The target was the bacterial CRISPR-associated protein Csx3.

Target sequence: MITFNATTADTYTLIHFEIEGGVCSPGDLENLQPPKVDSSKGVVLSGRGPVWLYGCLLHHYHPAAWAATRDDRHGRDGRPAAVVVMSHAKAVKSGQVILMDKDNLEKE

Starting nanobody, numbered sequentially along the chain: EVQLVESGGGLVQAGGSLRLSCAASGSDIDDNFMRWYRQAPGKQRELVASIGYLGEPKYVDSVKGRFTISRDNAENTLYLQMNSLKPEDTAVYYCWDVSIVEGLERYWGQGTQVTVSS

A model of the two together, with the target as the first chain:
């Protein structure tokens, strides 16, 4: 069973997925219902899962302004990072590394 | 270093119009995600309008149909056209930007005062 949590930041939505039991099959895609997002913002995907699930989710969120995948190897200052892998936005380029929001990001 | 400087505020009678400008320097706005906020005395700063990466505007209900957000990359400037102004629109208006260079760093302008008299 694949479950989702959506967390809204100022300029992106964080979509975190979990695979219960650590195992999923391609058949799970038939009933996949990823959360809707504000397409004027980016999307950051997070979760442990197979490459084909990430491919499906990236395709699903293609209407978003940009999409990134979480990659903690690029994190700093206690903030996790994500790599932009797709963009329709002039301001955001594939390959850019962003630092993900902390709880209090809107107040800066 | 990114700096945002608002201008265009002032005193106006109810029903009037103002156009606010937010000139950016130190970085190109390049259709970046940007917002206008406002803060009345003794109140919390509140969102007024946003313009998304692809140019999609969004407004809080209290200003829909009266305010228009826009940006001009060539002038490196964000705008807020405010029509049919009401006394409750009286506030300091702030420009807000998020730089994607090396993460999502936030920048605020110093604010411009808008006063709407009845």
């Amino acid at each position: 069973m694949i479950t989702f949590n959506a967390t809204t930041a100022d300029t992106y939505t964080l979509i975190h997925f979990e695979i219960e039991g650590g195992v999923c099959s391609p058949g799970d895609l038939e009933n996949l219902q990823p959360p809707k997002v504000d397409s004027s913002k980016g999307v950051v995907l997070s979760g442990r899962g197979p490459v084909w699930l990430y491919g499906c989710l990236l395709h699903h969120y293609h209407p978003a302004a940009w999409a990134a995948t979480r990659d903690d190897r690029h994190g700093r200052d206690g903030r996790p990072a994500a790599v932009v892998v797709m963009s329709h936005a002039k301001a955001v380029k594939s390959g850019q590394v962003i630092l993900m929001d902390k709880d209090n990001l809107e107040k800066e | 270093e990114v700096q945002l400087v608002e201008s265009g505020g002032g005193l106006v009678q109810a029903g009037g119009s103002l156009r606010l400008s937010c000139a950016a320097s130190g970085s190109d706005i390049d259709d970046n995600f940007m917002r206008w906020y406002r803060q009345a005395p003794g109140k919390q700063r509140e969102l007024v309008a946003s313009i998304g990466y692809l140019g999609e505007p969004k407004y809080v209900d209290s200003v829909k149909g009266r305010f228009t957000i826009s940006r001009d990359n060539a002038e490196n400037t964000l705008y807020l056209q405010m029509n049919s102004l009401k006394p409750e629109d009286t506030a300091v208006y702030y420009c807000w930007d998020v730089s994607i260079v090396e993460g999502l760093e936030r920048y605020w302008g110093q604010g411009t005062q808008v006063t709407v008299s009845s």

All binding outcomes here were computed from predicted structures, and nothing was measured.

## Design 1: position 56

The first edit was E to T at position 56, in the binder's CDR2 loop, where glutamate lay against target S40. The design scored far below the start, which remained the incumbent. No reliable binding pose emerged, perhaps because the shorter, branched threonine could not reach as far.

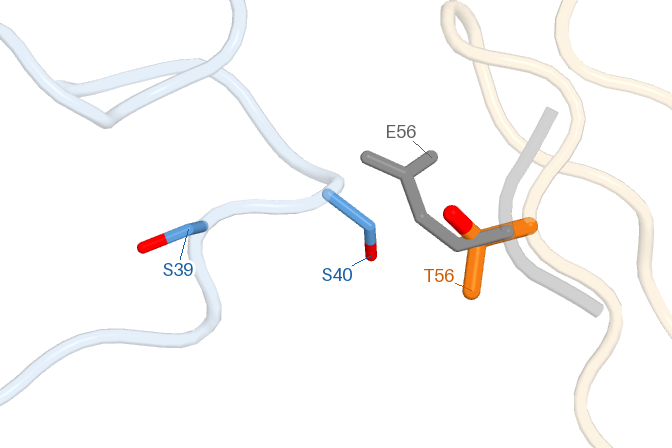
E to T at position 56 near target S39 and S40, with the old side chain gray, the new one orange and target residues blue. The close-ups each come from a single predicted structure, whose polar contacts are dashed; some don't hold up in repeat predictions, and the text doesn't count them.

## Design 2: positions 100, 103 and 105

CDR3 took three edits: I to L at position 100, G to E at 103 and E to Y at 105. Binder I100 had packed against target V92 and I98, G103 had grazed target V97 through L99, and E105 had no steady partner. Predicted binding was greatly reduced. The complex was too uncertain to show which edit mattered.

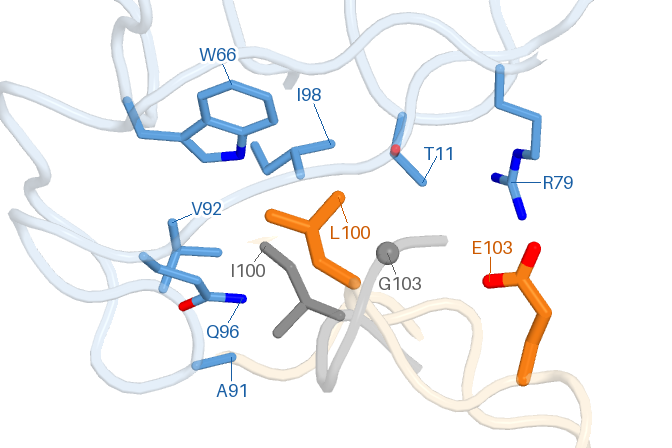
The edits to binder L100 and E103, with target R79, V92 and I98.

## Design 3: position 29

I to L at position 29 altered a CDR1 residue with no lasting target contact. The result was a much poorer predicted binder with no dependable pose. Contacts did not explain this, though isoleucine may have supported the loop's shape.

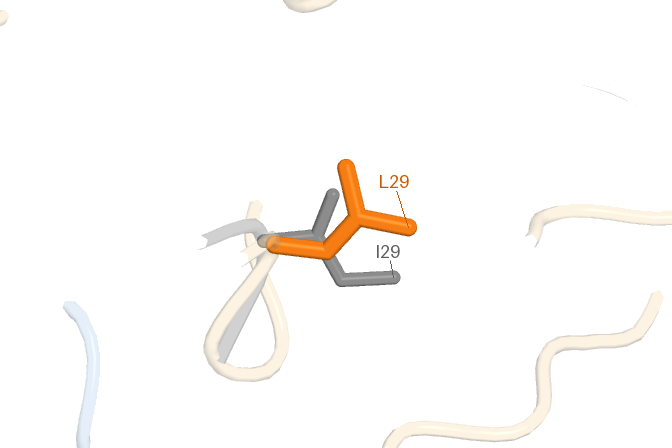
I to L at position 29, with no target residue close enough to draw.

## Design 4: positions 30 and 103

D to Q at position 30 came with G to S at 103. The aspartate had formed a salt bridge with target K90, while the glycine skimmed the strand around target I98. This design scored far below the incumbent and could not be placed reliably. Losing the charge pair was a plausible cause, but neither edit was tested alone.

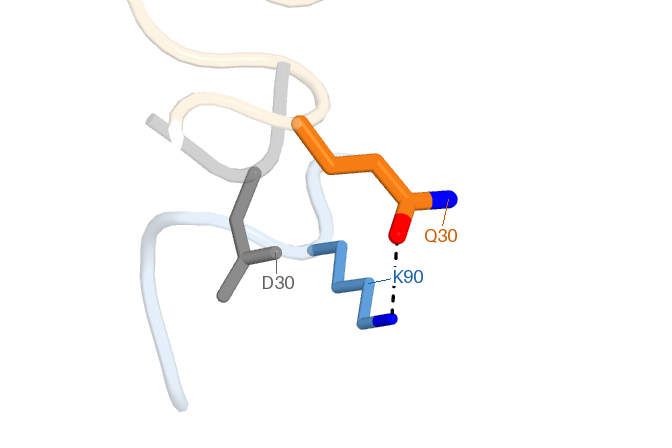
D to Q at position 30, beside target K90.

## Design 5: positions 56, 100 and 105

Here E to T at position 56 joined I to L at 100 and E to Y at 105. Binder E56 had touched target S40, I100 had met target V92 and I98, and E105 was unpartnered. The combination was computed to be strongly unfavorable. Its pose was unresolved, as in the earlier designs containing these edits.

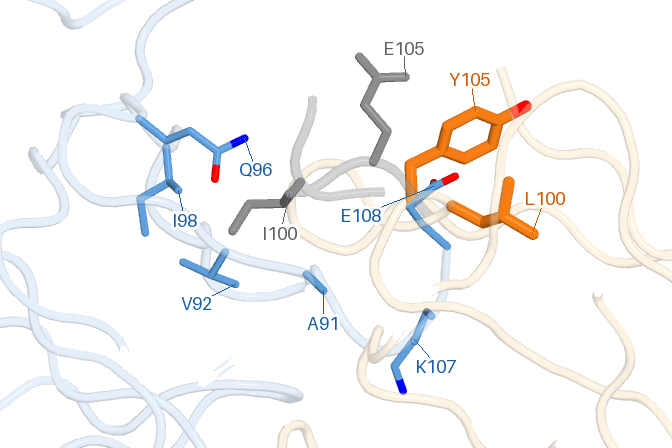
The edits to binder L100 and Y105, laid onto the incumbent's pose, with target V92, I98, K107 and E108.

## Design 6: position 33

F to E at position 33 replaced a CDR1 ring resting on target T11 and K41. The nanobody was predicted to bind far worse and had no convincing pose. Although glutamate can pair with lysine, this spot probably needed the ring's broad nonpolar surface.

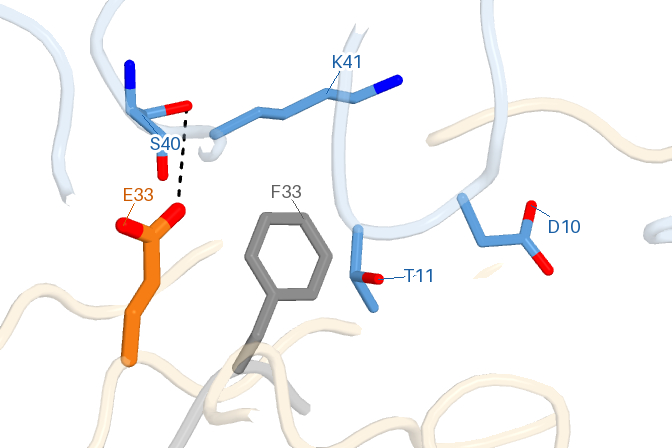
F to E at position 33, near target T11 and K41.

## Design 7: positions 52, 56 and 100

The edits were G to S at position 52, E to G at 56 and I to L at 100. The first two sites bordered target S40, and the third contacted target V92 and I98. Predicted binding was sharply reduced, leaving no trustworthy complex. Removing one glycine and adding another may have disturbed the CDR2 backbone, though leucine could also have contributed.

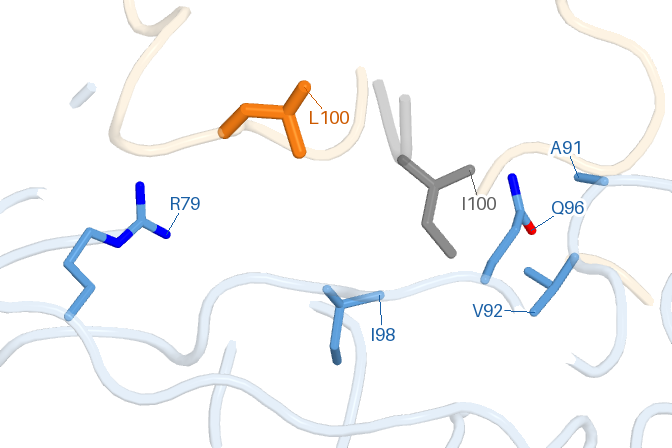
I to L at position 100, laid onto the incumbent's pose near target V92 and I98.

## Design 8: position 35

R to G at position 35 removed an arginine that held target D10 through a salt bridge and a hydrogen bond to its backbone, while sitting near the like-charged target K41. The design scored below the incumbent, and its placement was uncertain. The grip on aspartate likely outweighed any repulsion from lysine.

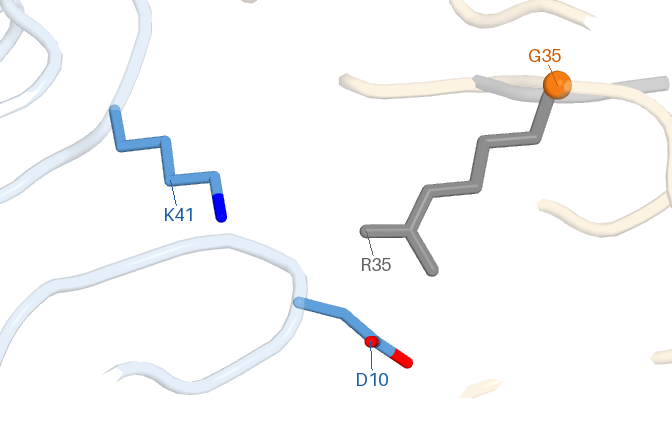
R to G at position 35, with target D10 and K41.

## Design 9: positions 54 and 104

Two leucines became polar: L to S at position 54 and L to E at 104. The first had nestled against target A65, H88 and A89, the second against target Y12. The pair was computed to be highly unfavorable. No clear pose remained, possibly because nonpolar packing was lost at either site.

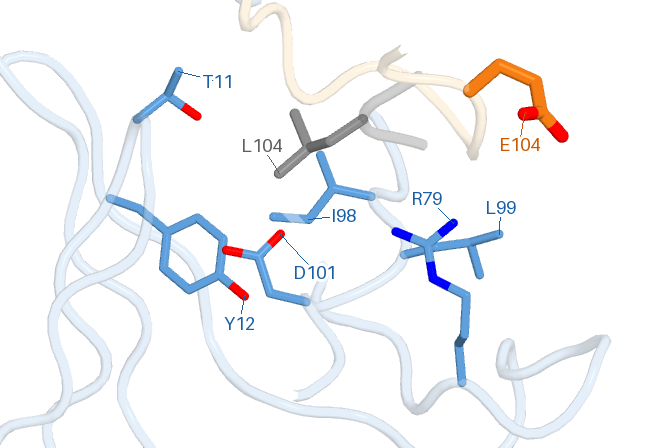
L to E at position 104, laid onto the incumbent's pose near target Y12, R79 and D101.

## Design 10: positions 53 and 57

Y to W at position 53 was paired with P to T at 57. The tyrosine had touched target T11, A65, W66, A89, A91 and V92, with a backbone hydrogen bond to target S40. The proline had no regular contact. Predicted binding was improved, and this became the incumbent.

Binder W53 packed against target T11, K41, W66, A89 and V92, while T57 stayed unengaged. Binder G103 gained a backbone hydrogen bond to target L99, although the salt bridges from binder R35 to target D10 and binder E102 to target R76 disappeared. The larger ring may have filled its site better, but its effect was not isolated.

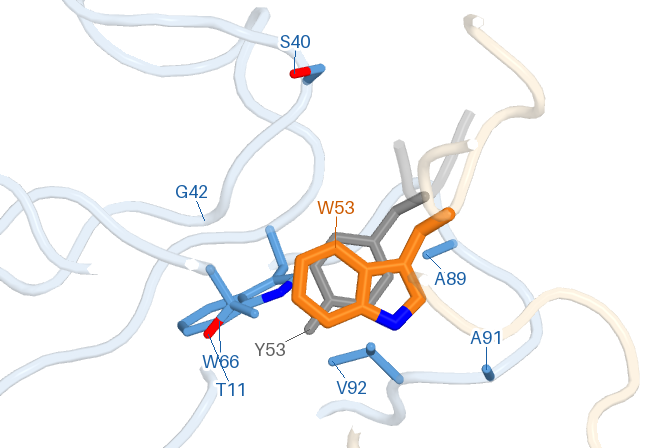
Y to W at position 53, among target T11, W66, A89 and V92.

## Design 11: positions 32 and 98

With W53 and T57 carried forward, the binder received N to T at position 32 and V to Y at 98. The asparagine had brushed target A91, and the valine had leaned on target T11. This was a poorer predicted binder. Both contacts persisted and binder R35 regained its salt bridge, but packing was lost between binder L104 and target Y12, and between binder W53 and target A89, possibly offsetting that gain.

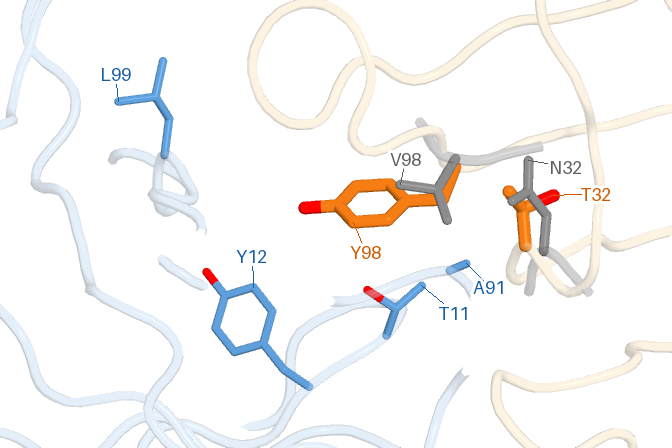
The edits to binder Y98 and T32, with target T11, Y12 and A91.

## Design 12: positions 98 and 103

V to Y at position 98, beside target T11, accompanied G to E at 103, whose backbone had bonded to target L99. The design scored below the incumbent. Binder E103 formed a salt bridge with target R76, but the backbone bond vanished, as did a bridge from binder E105 to target R79. The edits may have shifted CDR3 at a net cost.

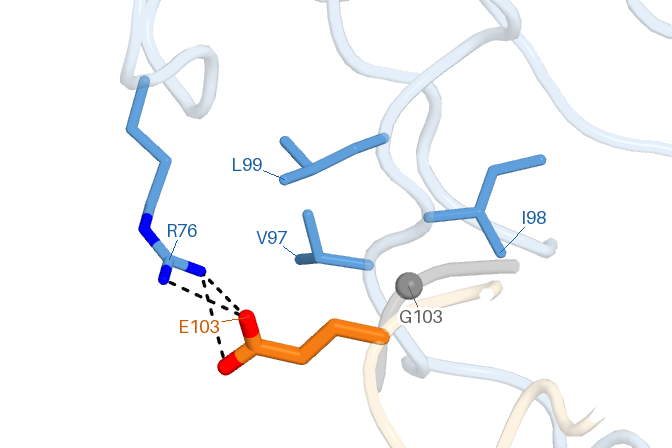
G to E at position 103, near target R76 and L99.

## Design 13: positions 100, 103 and 105

I to L at position 100, G to E at 103 and E to Y at 105 returned on the newer incumbent. There, the isoleucine touched target V92, Q96 and I98, the glycine bonded to target L99, and the glutamate paired with target R79. Predicted binding was greatly reduced. Leucine still packed, trading target Q96 for W66, but the other two polar links broke, which likely mattered more.

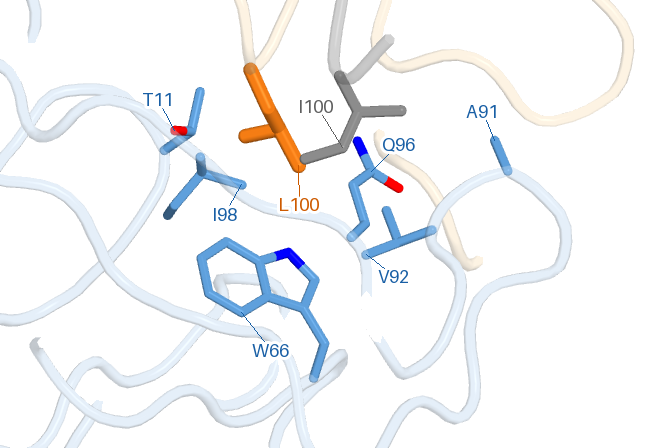
I to L at position 100, with target W66, V92, Q96 and I98.

## Design 14: position 98

V to Y at position 98, against target T11, was now made alone. It was computed to be unfavorable. Tyrosine kept that contact, while binder R35 recovered its salt bridge to target D10 but stopped packing against it. These mixed changes offered no clear explanation.

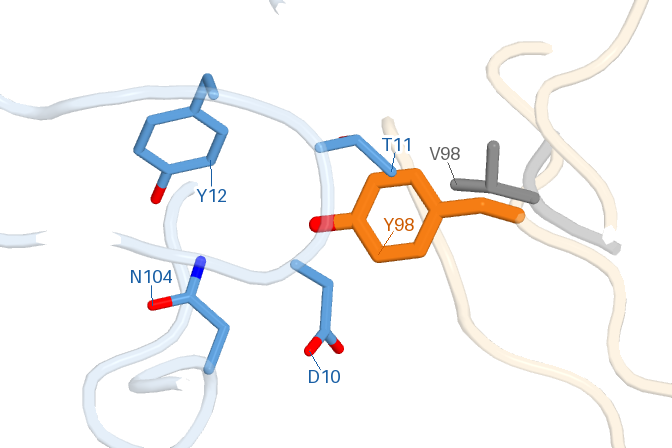
V to Y at position 98, near target D10, T11 and Y12.

## Design 15: position 31

D to G at position 31 removed a CDR1 side chain that only glanced off target K90 and A91. The design scored above the incumbent and replaced it. Glycine itself hardly met the target, but binder W53 gained a hydrogen bond to the backbone of target T11 and exchanged target A89 for A65. A more flexible loop may have let the tryptophan settle, though those gains had also appeared in poorer designs.

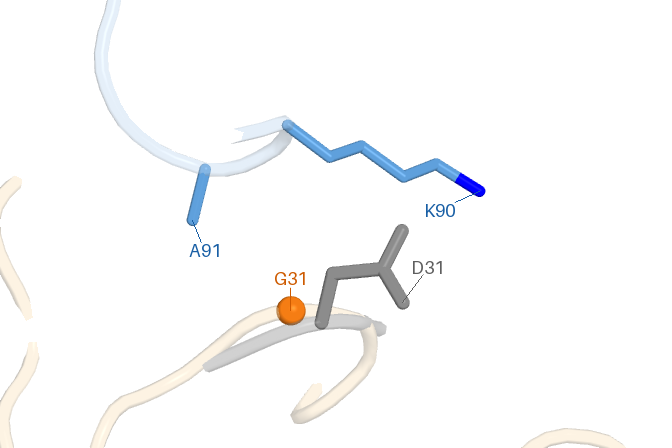
D to G at position 31, beside target K90 and A91.

## Design 16: position 98

With binder G31 retained, V to Y at position 98 again replaced the valine touching target T11. The nanobody was predicted to bind worse. Tyrosine held the same partner and binder R35 regained its bridge, but binder L104 left target Y12. That loss was absent from design 14, so it could hardly be the whole reason.

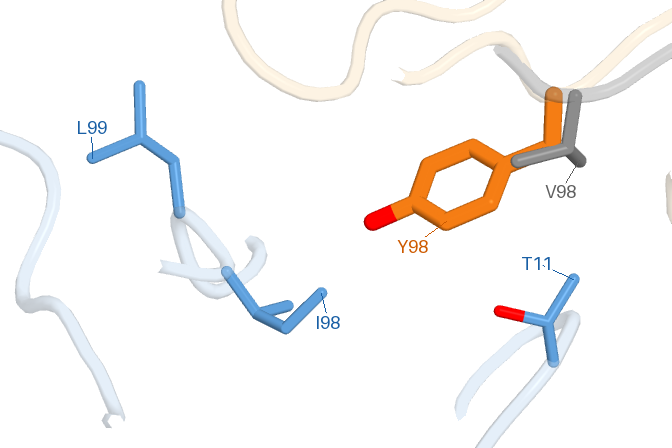
V to Y at position 98, with target T11, I98 and L99.

## Design 17: positions 54, 56 and 101

This design combined L to W at position 54, E to S at 56 and V to I at 101. The leucine had contacted target A65, H88 and A89, the glutamate had hydrogen-bonded to target S40, and the valine had grazed target Q96. It scored far below the incumbent, without a credible pose. Tryptophan may have been too bulky or serine too short.

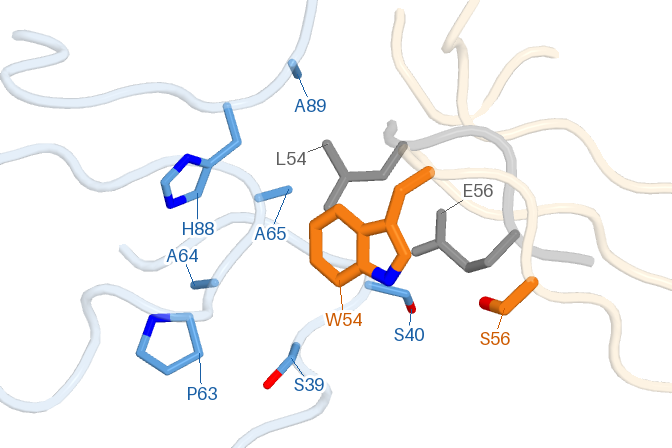
The edits to binder W54 and S56, with target S40, A65, H88 and A89.

## Design 18: positions 32, 98 and 99

N to T at position 32 and V to Y at 98 were joined by S to I at 99. The asparagine had lightly touched target A91, the valine had rested on target T11, and the serine had no stable contact. This better predicted binder became the incumbent.

The edited positions kept their contact pattern, and binder R35 recovered its bridge to target D10 with nothing lost elsewhere. Binder I99 may have helped CDR3 accommodate the tyrosine, since the other two edits had fared poorly together. That earlier test lacked binder G31, however, so isoleucine could not take sole credit.

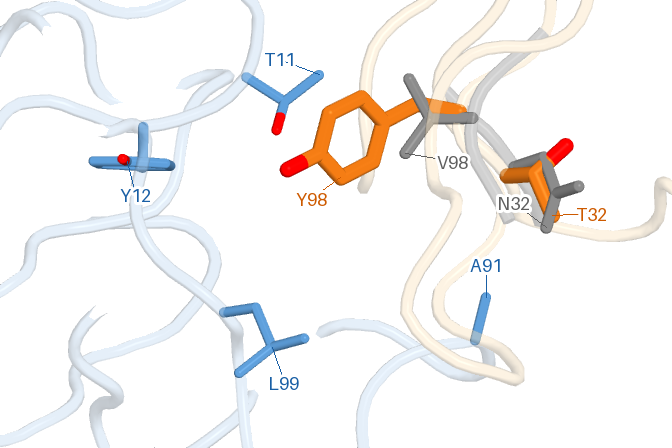
The edits to binder Y98 and T32, near target T11, Y12 and A91.

## Design 19: positions 103 and 105

G to E at position 103 and E to Y at 105 changed two partners of target R79, which had held it by a backbone hydrogen bond and a salt bridge, respectively. Predicted binding was heavily reduced. Binder E103 only brushed target R76 and L99, and binder Y105 found no steady partner. Releasing the arginine was the likeliest cause.

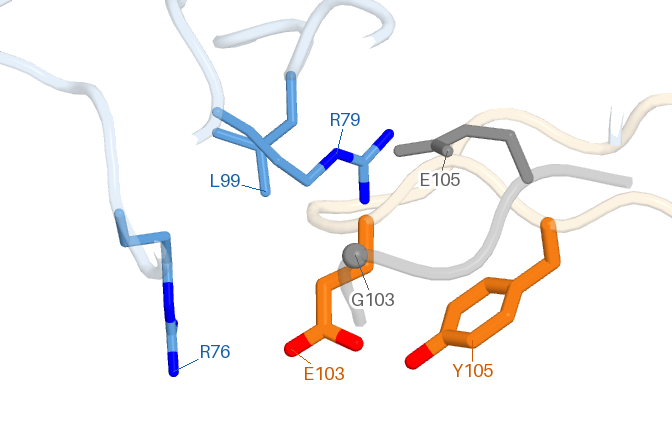
The edits to binder E103 and Y105, with target R76, R79 and L99.

## What the predictions favored

Design 18 was the best overall. It scored far above the start, with a moderately confident interface, and carried binder G31, T32, W53, T57, Y98 and I99.

Final sequence: EVQLVESGGGLVQAGGSLRLSCAASGSDIDGTFMRWYRQAPGKQRELVASIGWLGETKYVDSVKGRFTISRDNAENTLYLQMNSLKPEDTAVYYCWDYIIVEGLERYWGQGTQVTVSS

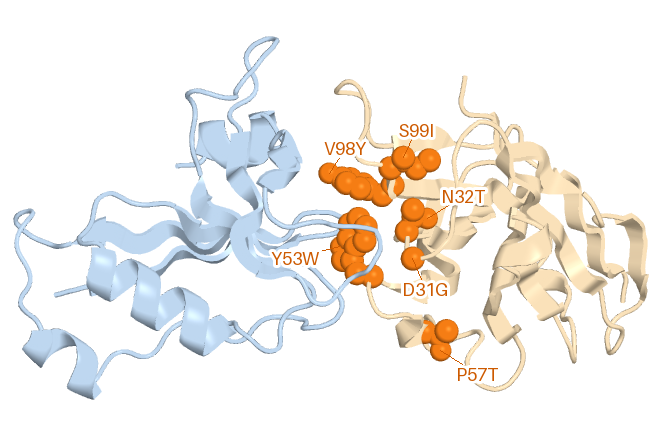
The final complex, with the target pale blue, the binder pale orange and side chains that differ from the start as orange spheres.

The predictions favored an aromatic cluster around target T11, built from binder F33, W53 and W96, with tyrosine at 98 tolerated only alongside T32 and I99. Medium-sized nonpolar side chains completed the packing: binder L54 on target A65, H88 and A89, and binder I100 on target Q96 and I98.

Complementary charges carried much of the rest. Binder D30 and E105 met target K90 and R79, binder R35 and R106 met target D10, and binder K58 met target D38.

The predictions argued against placing an acid at binder position 33, stripping the arginine from 35, shortening E56 or even swapping I29 for leucine. Every design that altered binder L54, I100, G103 or E105 also scored below its incumbent, although always with other edits present, so the cautious choice was to keep all four.